# Stepwise substitutions in an antibody against a cysteinyl-tRNA ligase domain

The target was a bacterial cysteinyl-tRNA ligase anticodon binding domain-containing protein.

Target sequence: MGQVLGLLPADYAELEEKGGGDLDALMQILIDIRNKLRKEKQFALADEIRDRLKQAGIELKDTPQGTEWKLV

Starting antibody Fv, numbered sequentially along each chain: VH: QVQLQQWGAGLLKPSETLSLTCGVYGESFSGSSFSWVRQPPGKRLEWIGEINDSGNTIYHPSLKSRVTISLDMSKNQFSLNLTSVTAADTAVYFCARRNYIIDDHFGPWGQGTLVTVSS VL: DIQMTQSPSFVSASVGDRVTITCRASQGISKYLAWYQQKPGKAPKLVIYAASNLQSGVPSRFSGSGSGTEFTLTISSLQPEDFATYYCQHYTGIDSFGQGTKLEIK

Folding the sequences together gives this model.
Amino acid sequence: MGQVLGLLPADYAELEEKGGGDLDALMQILIDIRNKLRKEKQFALADEIRDRLKQAGIELKDTPQGTEWKLV
Amino acid sequence: QVQLQQWGAGLLKPSETLSLTCGVYGESFSGSSFSWVRQPPGKRLEWIGEINDSGNTIYHPSLKSRVTISLDMSKNQFSLNLTSVTAADTAVYFCARRNYIIDDHFGPWGQGTLVTVSS
Amino acid sequence: DIQMTQSPSFVSASVGDRVTITCRASQGISKYLAWYQQKPGKAPKLVIYAASNLQSGVPSRFSGSGSGTEFTLTISSLQPEDFATYYCQHYTGIDSFGQGTKLEIK
């Protein structure tokens, strides 16, 4: 089994290279949908996306240049 | 930082068309929605409608048949047309912006334009 | 349309007083309510958004609370520059504003 948890936090850059492409694509879809919801003033649904992502270990950061994300 | 400045004719006769323009300075339109809000003398603020950076509009149902909000991306401007005005349309008109990427509220606002419709 | 009703319509208070203004929505709006301050001849200025979040640059004596249909704005120690009219606003879908509360400083 090894120390999978220890490898994941310490090797975040390596994880991004190996499988981050699929997660990056999924996150871009979720961010695009969330931005559309906010653009249409559906803030409750947009917040639900943020909240569920946080429950799944993903934190969003809204900036003027776009929404960023990170694993937590 | 973003600043809004607005202009247009302030004195109208009944049945004329109100036309106001709001210029957006300091940042691009990207990620923004733009609203018109009016305030009749001594009364509450009334939201008229908005346009987003894709050109999609939402209008208050009570004004929908008379209102058009338009966007000119090349000039960084948006406008309000309200047709068939009456004395009830006398108000201070404000433009306002919302950055829908980071905010769910208005800011900044234009300086306001008093529009008076003669009786 | 969601109707927003503020109370009271007027407050007369002294510097240093604690002032509370309420806003009631005709339907549930969760936390999606803002408070604005407006001085005569000026555009509204955002004070509180999402019911309880203090806008940057607004003094910490201002606070907001509430969810669903009932909301409050509190000024914990009134200052002379707080003389203004205060409006609540619901901002999901069709925006609507309360009728305002005029705060007069004795």
């Amino acid at each position: 089994m090894g120390q999978v948890l220890g490898l994941l936090p310490a090797d975040y850059a390596e994880l991004e290279e190996k499988g981050g492409g699929d997660l990056d694509a999924l996150m871009q879809i979720l961010i695009d949908i969330r931005n559309k919801l906010r653009k249409e003033k559906q803030f409750a649904l947009a917040d639900e996306i943020r909240d569920r992502l946080k429950q799944a270990g993903i934190e969003l950061k809204d900036t003027p240049q776009g929404t960023e994300w990170k694993l937590v | 930082q973003v600043q809004l400045q607005q202009w247009g004719a302030g004195l109208l006769k009944p049945s004329e068309t109100l036309s106001l323009t709001c210029g957006v300075y300091g940042e691009s339109f990207s990620g923004s929605s733009f609203s018109w809000v009016r305030q009749p003398p001594g009364k509450r603020l009334e939201w008229i409608g908005e346009i987003n950076d894709s050109g999609n509009t939402i209008y208050h149902p009570s004004l929908k048949s008379r209102v058009t909000i338009s966007l000119d991306m090349s000039k960084n401007q948006f406008s309000l047309n309200l047709t068939s005005v009456t004395a009830a349309d006398t108000a201070v008109y404000f433009c306002a912006r919302r950055n829908y990427i980071i905010d769910d509220h208005f800011g900044p606002w234009g300086q306001g334009t008093l529009v008076t419709v003669s009786s | 349309d969601i109707q927003m009703t503020q109370s009271p319509s007027f407050v007369s208070a002294s510097v240093g007083d604690r002032v509370t203004i309420t806003c009631r929505a005709s339907q549930g709006i969760s936390k999606y309510l803002a408070w604005y301050q407006q001085k005569p001849g000026k555009a509204p200025k955002l004070v509180i958004y999402a019911a309880s979040n203090l806008q940057s640059g607004v003094p910490s004596r201002f606070s907001g609370s509430g969810s669903g249909t009932e909301f409050t704005l509190t000024i914990s120690s009134l200052q002379p520059e707080d003389f203004a009219t205060y409006y609540c606003q619901h901002y999901t879908g069709i925006d609507s504003f309360g009728q305002g509360t005029k705060l007069e400083i004795k």

All structures and binding outcomes here were computed, and none came from an assay.

## The heavy-chain loops

The first step made the heavy-chain substitution N52Y in CDR-H2, which was classified in prediction as strongly affinity-reducing. Asn52 had rested against target Lys39, whereas the tyrosine variant could not be placed reliably. The ring may have been too bulky for this site. The starting design remained the parent sequence.

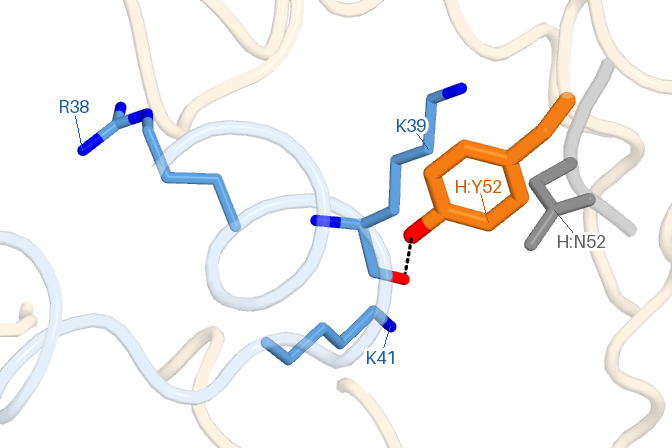
Heavy-chain N52Y, with the old side chain in gray, the new one in orange, and target Arg38, Lys39 and Lys41 in blue. The close-ups each come from a single predicted structure, whose polar contacts are dashed; the discussion ignores those that don't recur across predictions.

Heavy-chain N99H, in CDR-H3, was a predicted gain for binding. Asn99 had made no lasting contact, while histidine lay against target Pro64. Flat aromatic rings often pair well with proline, which plausibly explained the benefit. N99H entered the parent sequence.

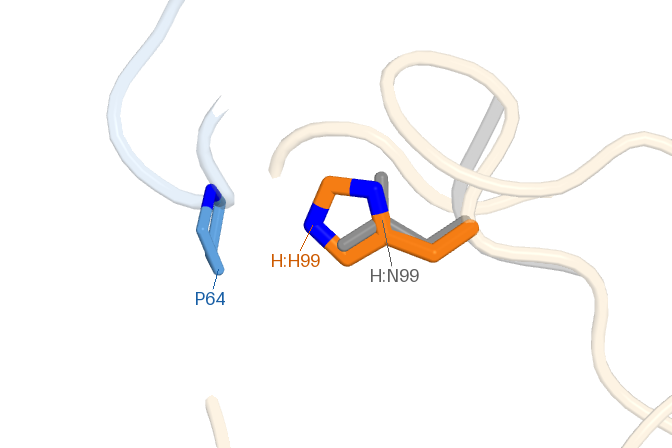
Heavy-chain N99H with target Pro64.

## Around target Lys39 and Lys41

Owing to light-chain D95E, in CDR-L3, the modelled complex weakened. Glutamate kept the salt bridge that aspartate had made with target Lys41 and added packing against it. In the heavy chain, however, His99 left target Pro64 and Asp104 lost a salt bridge to target Arg38. Heavy-chain Asp103 traded its backbone hydrogen bond to that arginine for a salt bridge and approached the like charge of target Asp62. One extra methylene seemed to have unsettled the neighboring loop, and it was dropped.

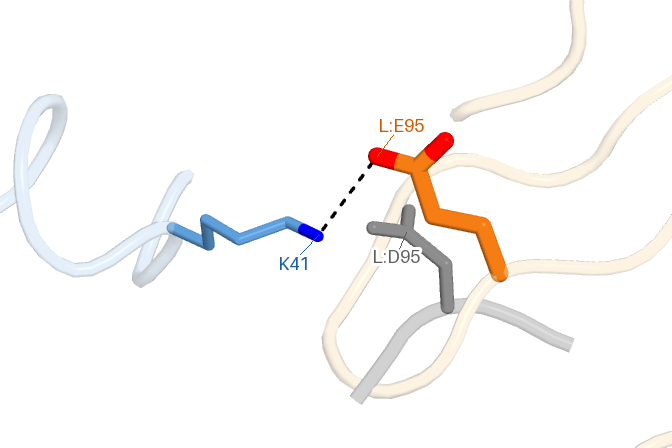
Light-chain D95E with target Lys41.

For the heavy-chain S33W variant, in CDR-H1, the predicted strength of binding shrank sharply. Ser33 had no consistent contact with the target, and tryptophan gave no dependable bound structure. The large indole perhaps did not fit among its existing neighbors. The parent sequence kept serine.

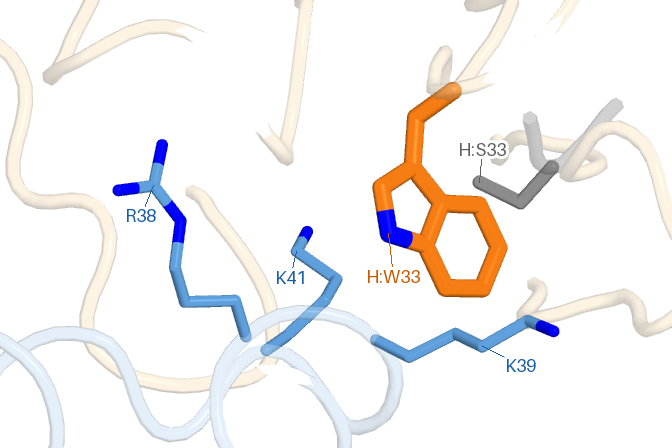
Heavy-chain S33W with target Arg38, Lys39 and Lys41.

Light-chain D95Q was computed to be highly unfavorable for binding the target. The neutral amide removed the charge that had paired with target Lys41, and the binding mode became uncertain. Since glutamine fared worse than the similarly sized glutamate, charge probably mattered here, at least in this parent sequence. Asp95 stayed.

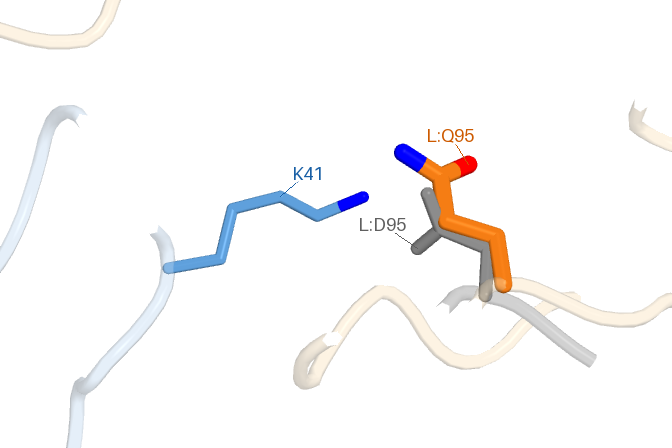
Light-chain D95Q with target Lys41.

The predicted affinity conferred by heavy-chain S33W and N52D together trailed that of the parent sequence. Unlike serine, Trp33 packed against target Lys39 and Lys41 and hydrogen-bonded to the backbone of the former. Asp52 touched target Lys39 as asparagine had. Yet heavy-chain Glu50 and Arg98 lost their packing against target Lys41, and Arg98 also left target Phe43. N52D appeared to soften the penalty seen with S33W alone, but the new contacts came at the expense of old ones, and the pair was discarded.

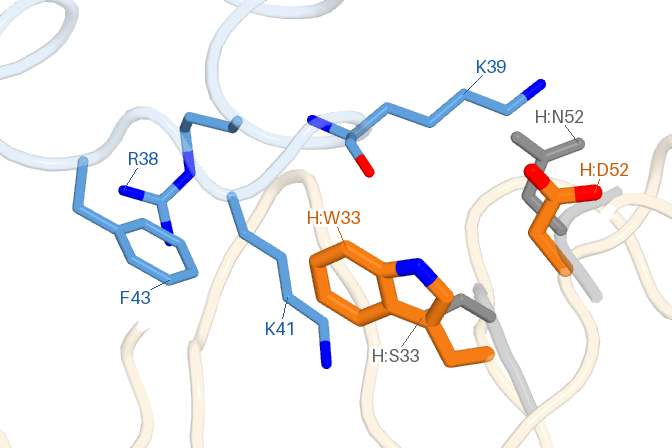
Heavy-chain S33W and N52D with target Arg38, Lys39, Lys41 and Phe43.

## CDR-H1 and the turn at target Gln65

The heavy-chain G31F mutant was classed as affinity-enhancing in the calculations. Glycine had offered no stable contact, whereas phenylalanine reached target Gln65 and Gly66, and heavy-chain Ile101 gained packing against target Asp62. A glycine on the target leaves backbone exposed, which probably gave the ring a surface to cover. G31F joined N99H in the parent sequence.

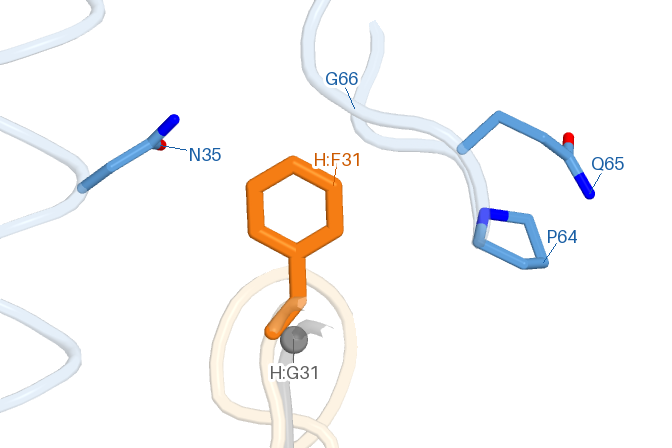
Heavy-chain G31F with target Asn35, Pro64, Gln65 and Gly66.

## The target helices and the loop between them

The combination of heavy-chain N52D and R98L with light-chain G93K and D95P was a computed gain for binding. In the heavy chain, Asp52 kept its packing against target Lys39 and added a salt bridge. Leu98, in CDR-H3, still lay against target Lys41 but lacked arginine's hydrogen bond to the backbone of target Arg38. Heavy-chain Asp104 also lost its salt bridge to that arginine. In CDR-L3, Gly93's backbone hydrogen bond and Asp95's salt bridge, both to target Lys41, disappeared without replacement.

With more contacts lost than gained, the contacts alone did not explain the result. Removing a positive arginine beside target Lys41 may have eased repulsion and made light-chain Asp95 dispensable, but no single substitution could be credited. All four were carried forward.

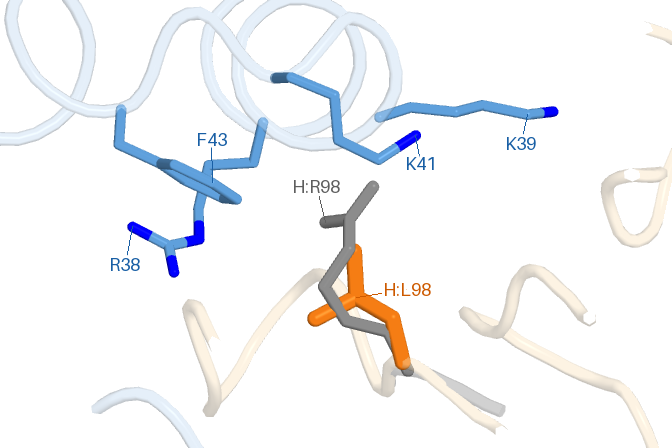
Heavy-chain R98L with target Arg38, Lys39, Lys41 and Phe43.

With heavy-chain Y100N, in CDR-H3, the complex was predicted to weaken greatly. Tyr100 had packed against target Arg38 and Lys39 while its backbone hydrogen-bonded to the arginine. The asparagine variant had no well-defined bound arrangement. Long basic side chains offer good surfaces for an aromatic ring, and a small amide probably could not cover them. Tyrosine was retained.

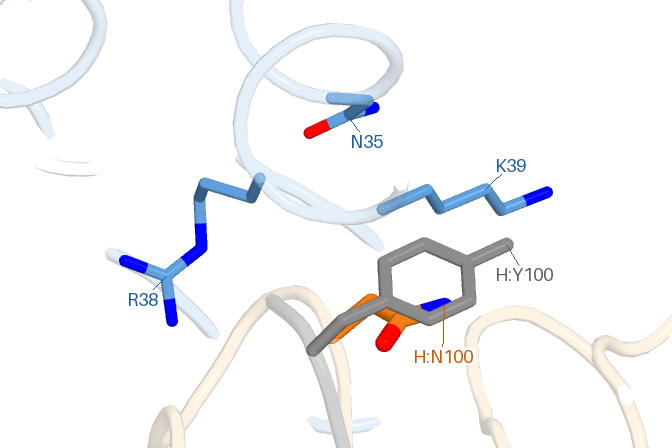
Heavy-chain Y100N with target Asn35, Arg38 and Lys39.

For the variant pairing heavy-chain D103S with light-chain Y32V, the expected strength of binding grew. In CDR-H3, Ser103 preserved the backbone hydrogen bond to target Arg38. In CDR-L1, Val32 still packed against target Phe43 and Ala44 but gave up tyrosine's hydrogen bond to target Asp47, which also lost its salt bridge with light-chain Lys31. Meanwhile heavy-chain Leu98 gained contact with target Phe43. A better nonpolar fit around that ring may have outweighed the polar losses, although neither substitution was tested alone. Both were kept.

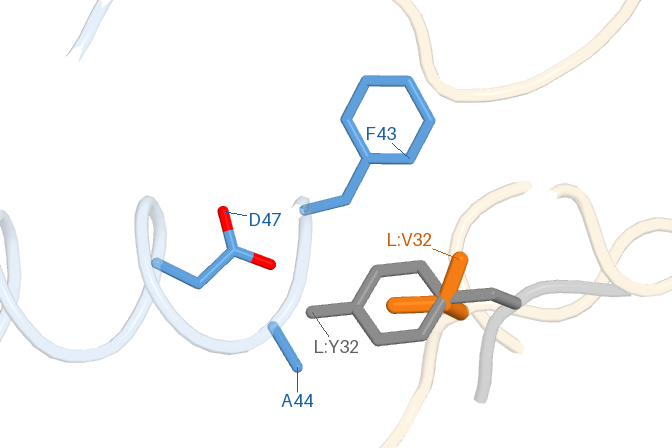
Light-chain Y32V with target Phe43, Ala44 and Asp47.

## CDR-H3 and its neighboring loops

The heavy-chain set L98E, H99L, I101S and I102Y was predicted to be very unfavorable for binding. Leu98 had covered target Lys41 and Phe43, and His99 had both packed against target Pro64 and hydrogen-bonded to its backbone. Ile101 had contacted target Asn35, Arg38 and Asp62, while Ile102 had lain along target Asp62, Thr63 and Pro64. No trustworthy complex emerged for the variant, possibly because so much fitted surface changed at once. The set was rejected.

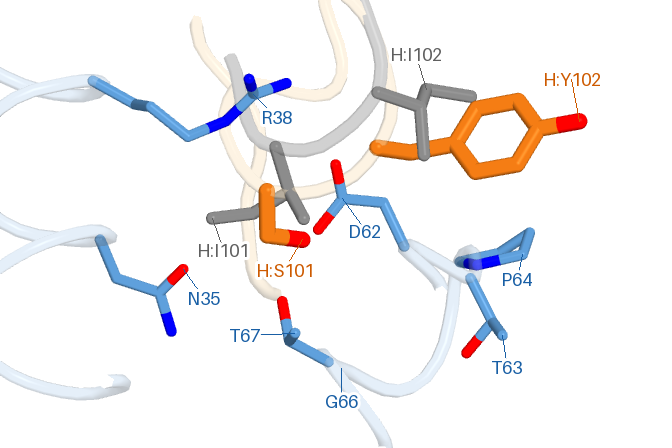
Heavy-chain I101S and I102Y with target Asn35, Arg38, Asp62, Thr63 and Pro64.

The modelled affinity conferred by heavy-chain D52G fell far below that of the parent sequence. Asp52 had leaned on target Lys39, and glycine held no such contact. Together with the tyrosine result, this suggested that the site needed a side chain of modest size, although glycine may also have loosened CDR-H2. Aspartate stayed.

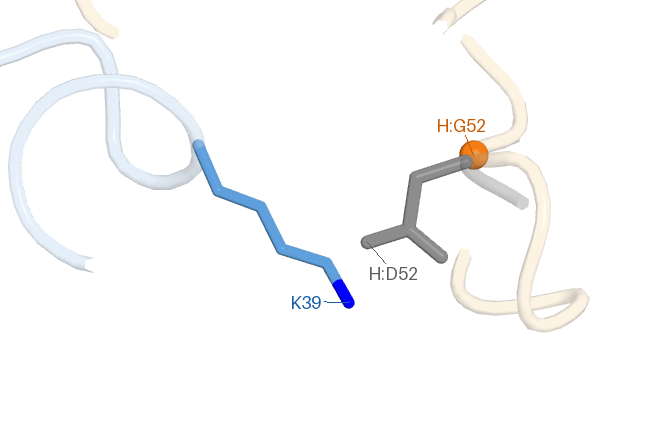
Heavy-chain D52G with target Lys39.

The heavy-chain double mutant I101S and S103G was classified by computation as severely affinity-reducing. Both original residues had hydrogen-bonded to target Arg38 through their backbones, and Ile101 had also packed against target Asn35 and Asp62. The variant could not be positioned with confidence. Lost nonpolar bulk and a more flexible loop were both plausible causes, and neither substitution was adopted.

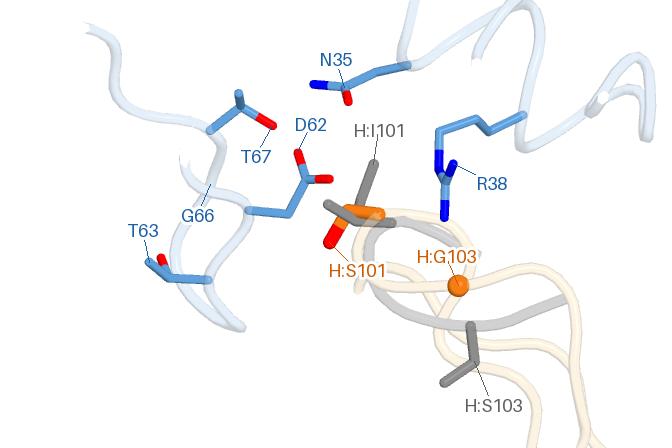
Heavy-chain I101S and S103G with target Asn35, Arg38 and Asp62.

Heavy-chain F31L, S33K, Y100H and I102V together were a large predicted loss for binding. Three of them shrank side chains that had packed against the target: Phe31 on target Gln65 and Gly66, Tyr100 on target Arg38, Lys39 and Phe43, and Ile102 on target Asp62 through Pro64. S33K put a positive charge where serine had only grazed target Lys41. Without a reliable model of the variant, poorer packing and repulsion remained conjectures. The parent sequence was unchanged.

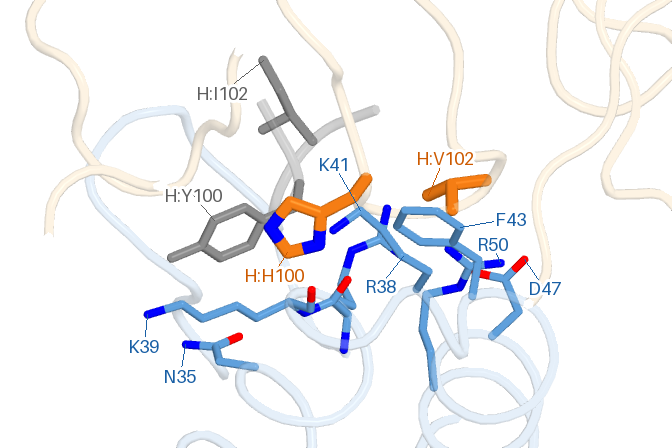
Heavy-chain I102V and Y100H, overlaid on the parent sequence's pose, with target residues including Arg38, Lys39 and Phe43.

Owing to heavy-chain Y100E and light-chain Y91W, the computed complex weakened markedly. In CDR-L3, Trp91 packed against target Lys41 and Phe43 as tyrosine had. Heavy-chain Glu100 kept the backbone hydrogen bond to target Arg38 and added a salt bridge to its contact with target Lys39, but no longer packed against target Arg38 or Phe43.

Heavy-chain Asp52 and Asp53 lost their contacts with that lysine, so the new acid may merely have competed with them. Target Gly66 also passed from heavy-chain Phe31 to Ile101. This step did not separate the two substitutions, and both were set aside.

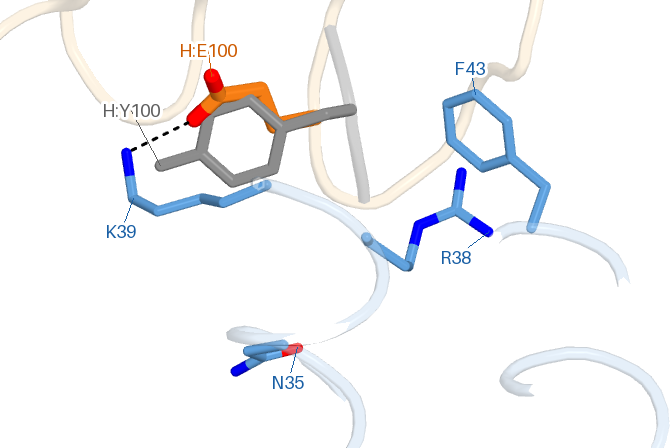
Heavy-chain Y100E with target Asn35, Arg38, Lys39 and Phe43.

## The whole interface

The best design carried heavy-chain G31F, N52D, R98L, N99H and D103S with light-chain Y32V, G93K and D95P. It was predicted to bind far better than the starting antibody, and its interface was modelled with confidence.

Final sequence: VH: QVQLQQWGAGLLKPSETLSLTCGVYGESFSFSSFSWVRQPPGKRLEWIGEIDDSGNTIYHPSLKSRVTISLDMSKNQFSLNLTSVTAADTAVYFCARLHYIISDHFGPWGQGTLVTVSS VL: DIQMTQSPSFVSASVGDRVTITCRASQGISKVLAWYQQKPGKAPKLVIYAASNLQSGVPSRFSGSGSGTEFTLTISSLQPEDFATYYCQHYTKIPSFGQGTKLEIK

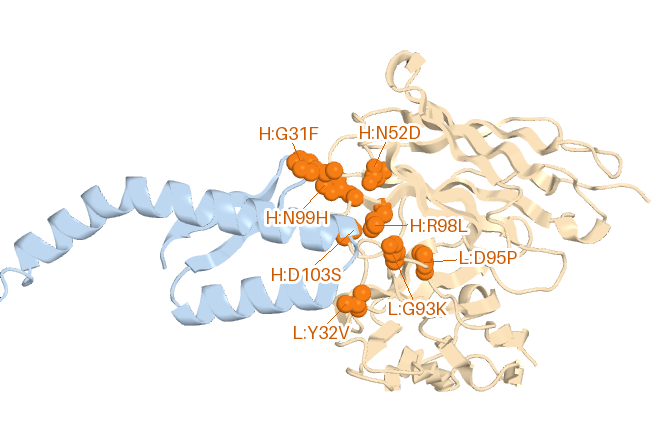
The final complex, with the target in pale blue, the antibody in pale orange and the side chains that differ from the start as orange spheres.

The predictions favored a binder built around heavy-chain CDR-H3, with an aromatic Tyr100 against target Arg38, Lys39 and Phe43, and backbone hydrogen bonds from positions 100, 101 and 103 to that arginine. The target's stretch from Asp62 to Gly66 suited rings and branched nonpolar groups, supplied by heavy-chain Phe31, His99, Ile101 and Ile102.

Target Lys39 was best met by the short acidic and polar side chains of heavy-chain Asp52, Asp53 and Ser54, and target Lys41 by heavy-chain Glu50. Around target Phe43, the favored packing was largely nonpolar, from heavy-chain Leu98 and light-chain Val32 and Tyr91.

In the heavy chain, the predictions argued against tyrosine or glycine at 52, tryptophan at 33, replacing Tyr100, and combinations that removed the isoleucines at 101 or 102. They also disfavored variants whose new contacts displaced established ones around the target's basic residues.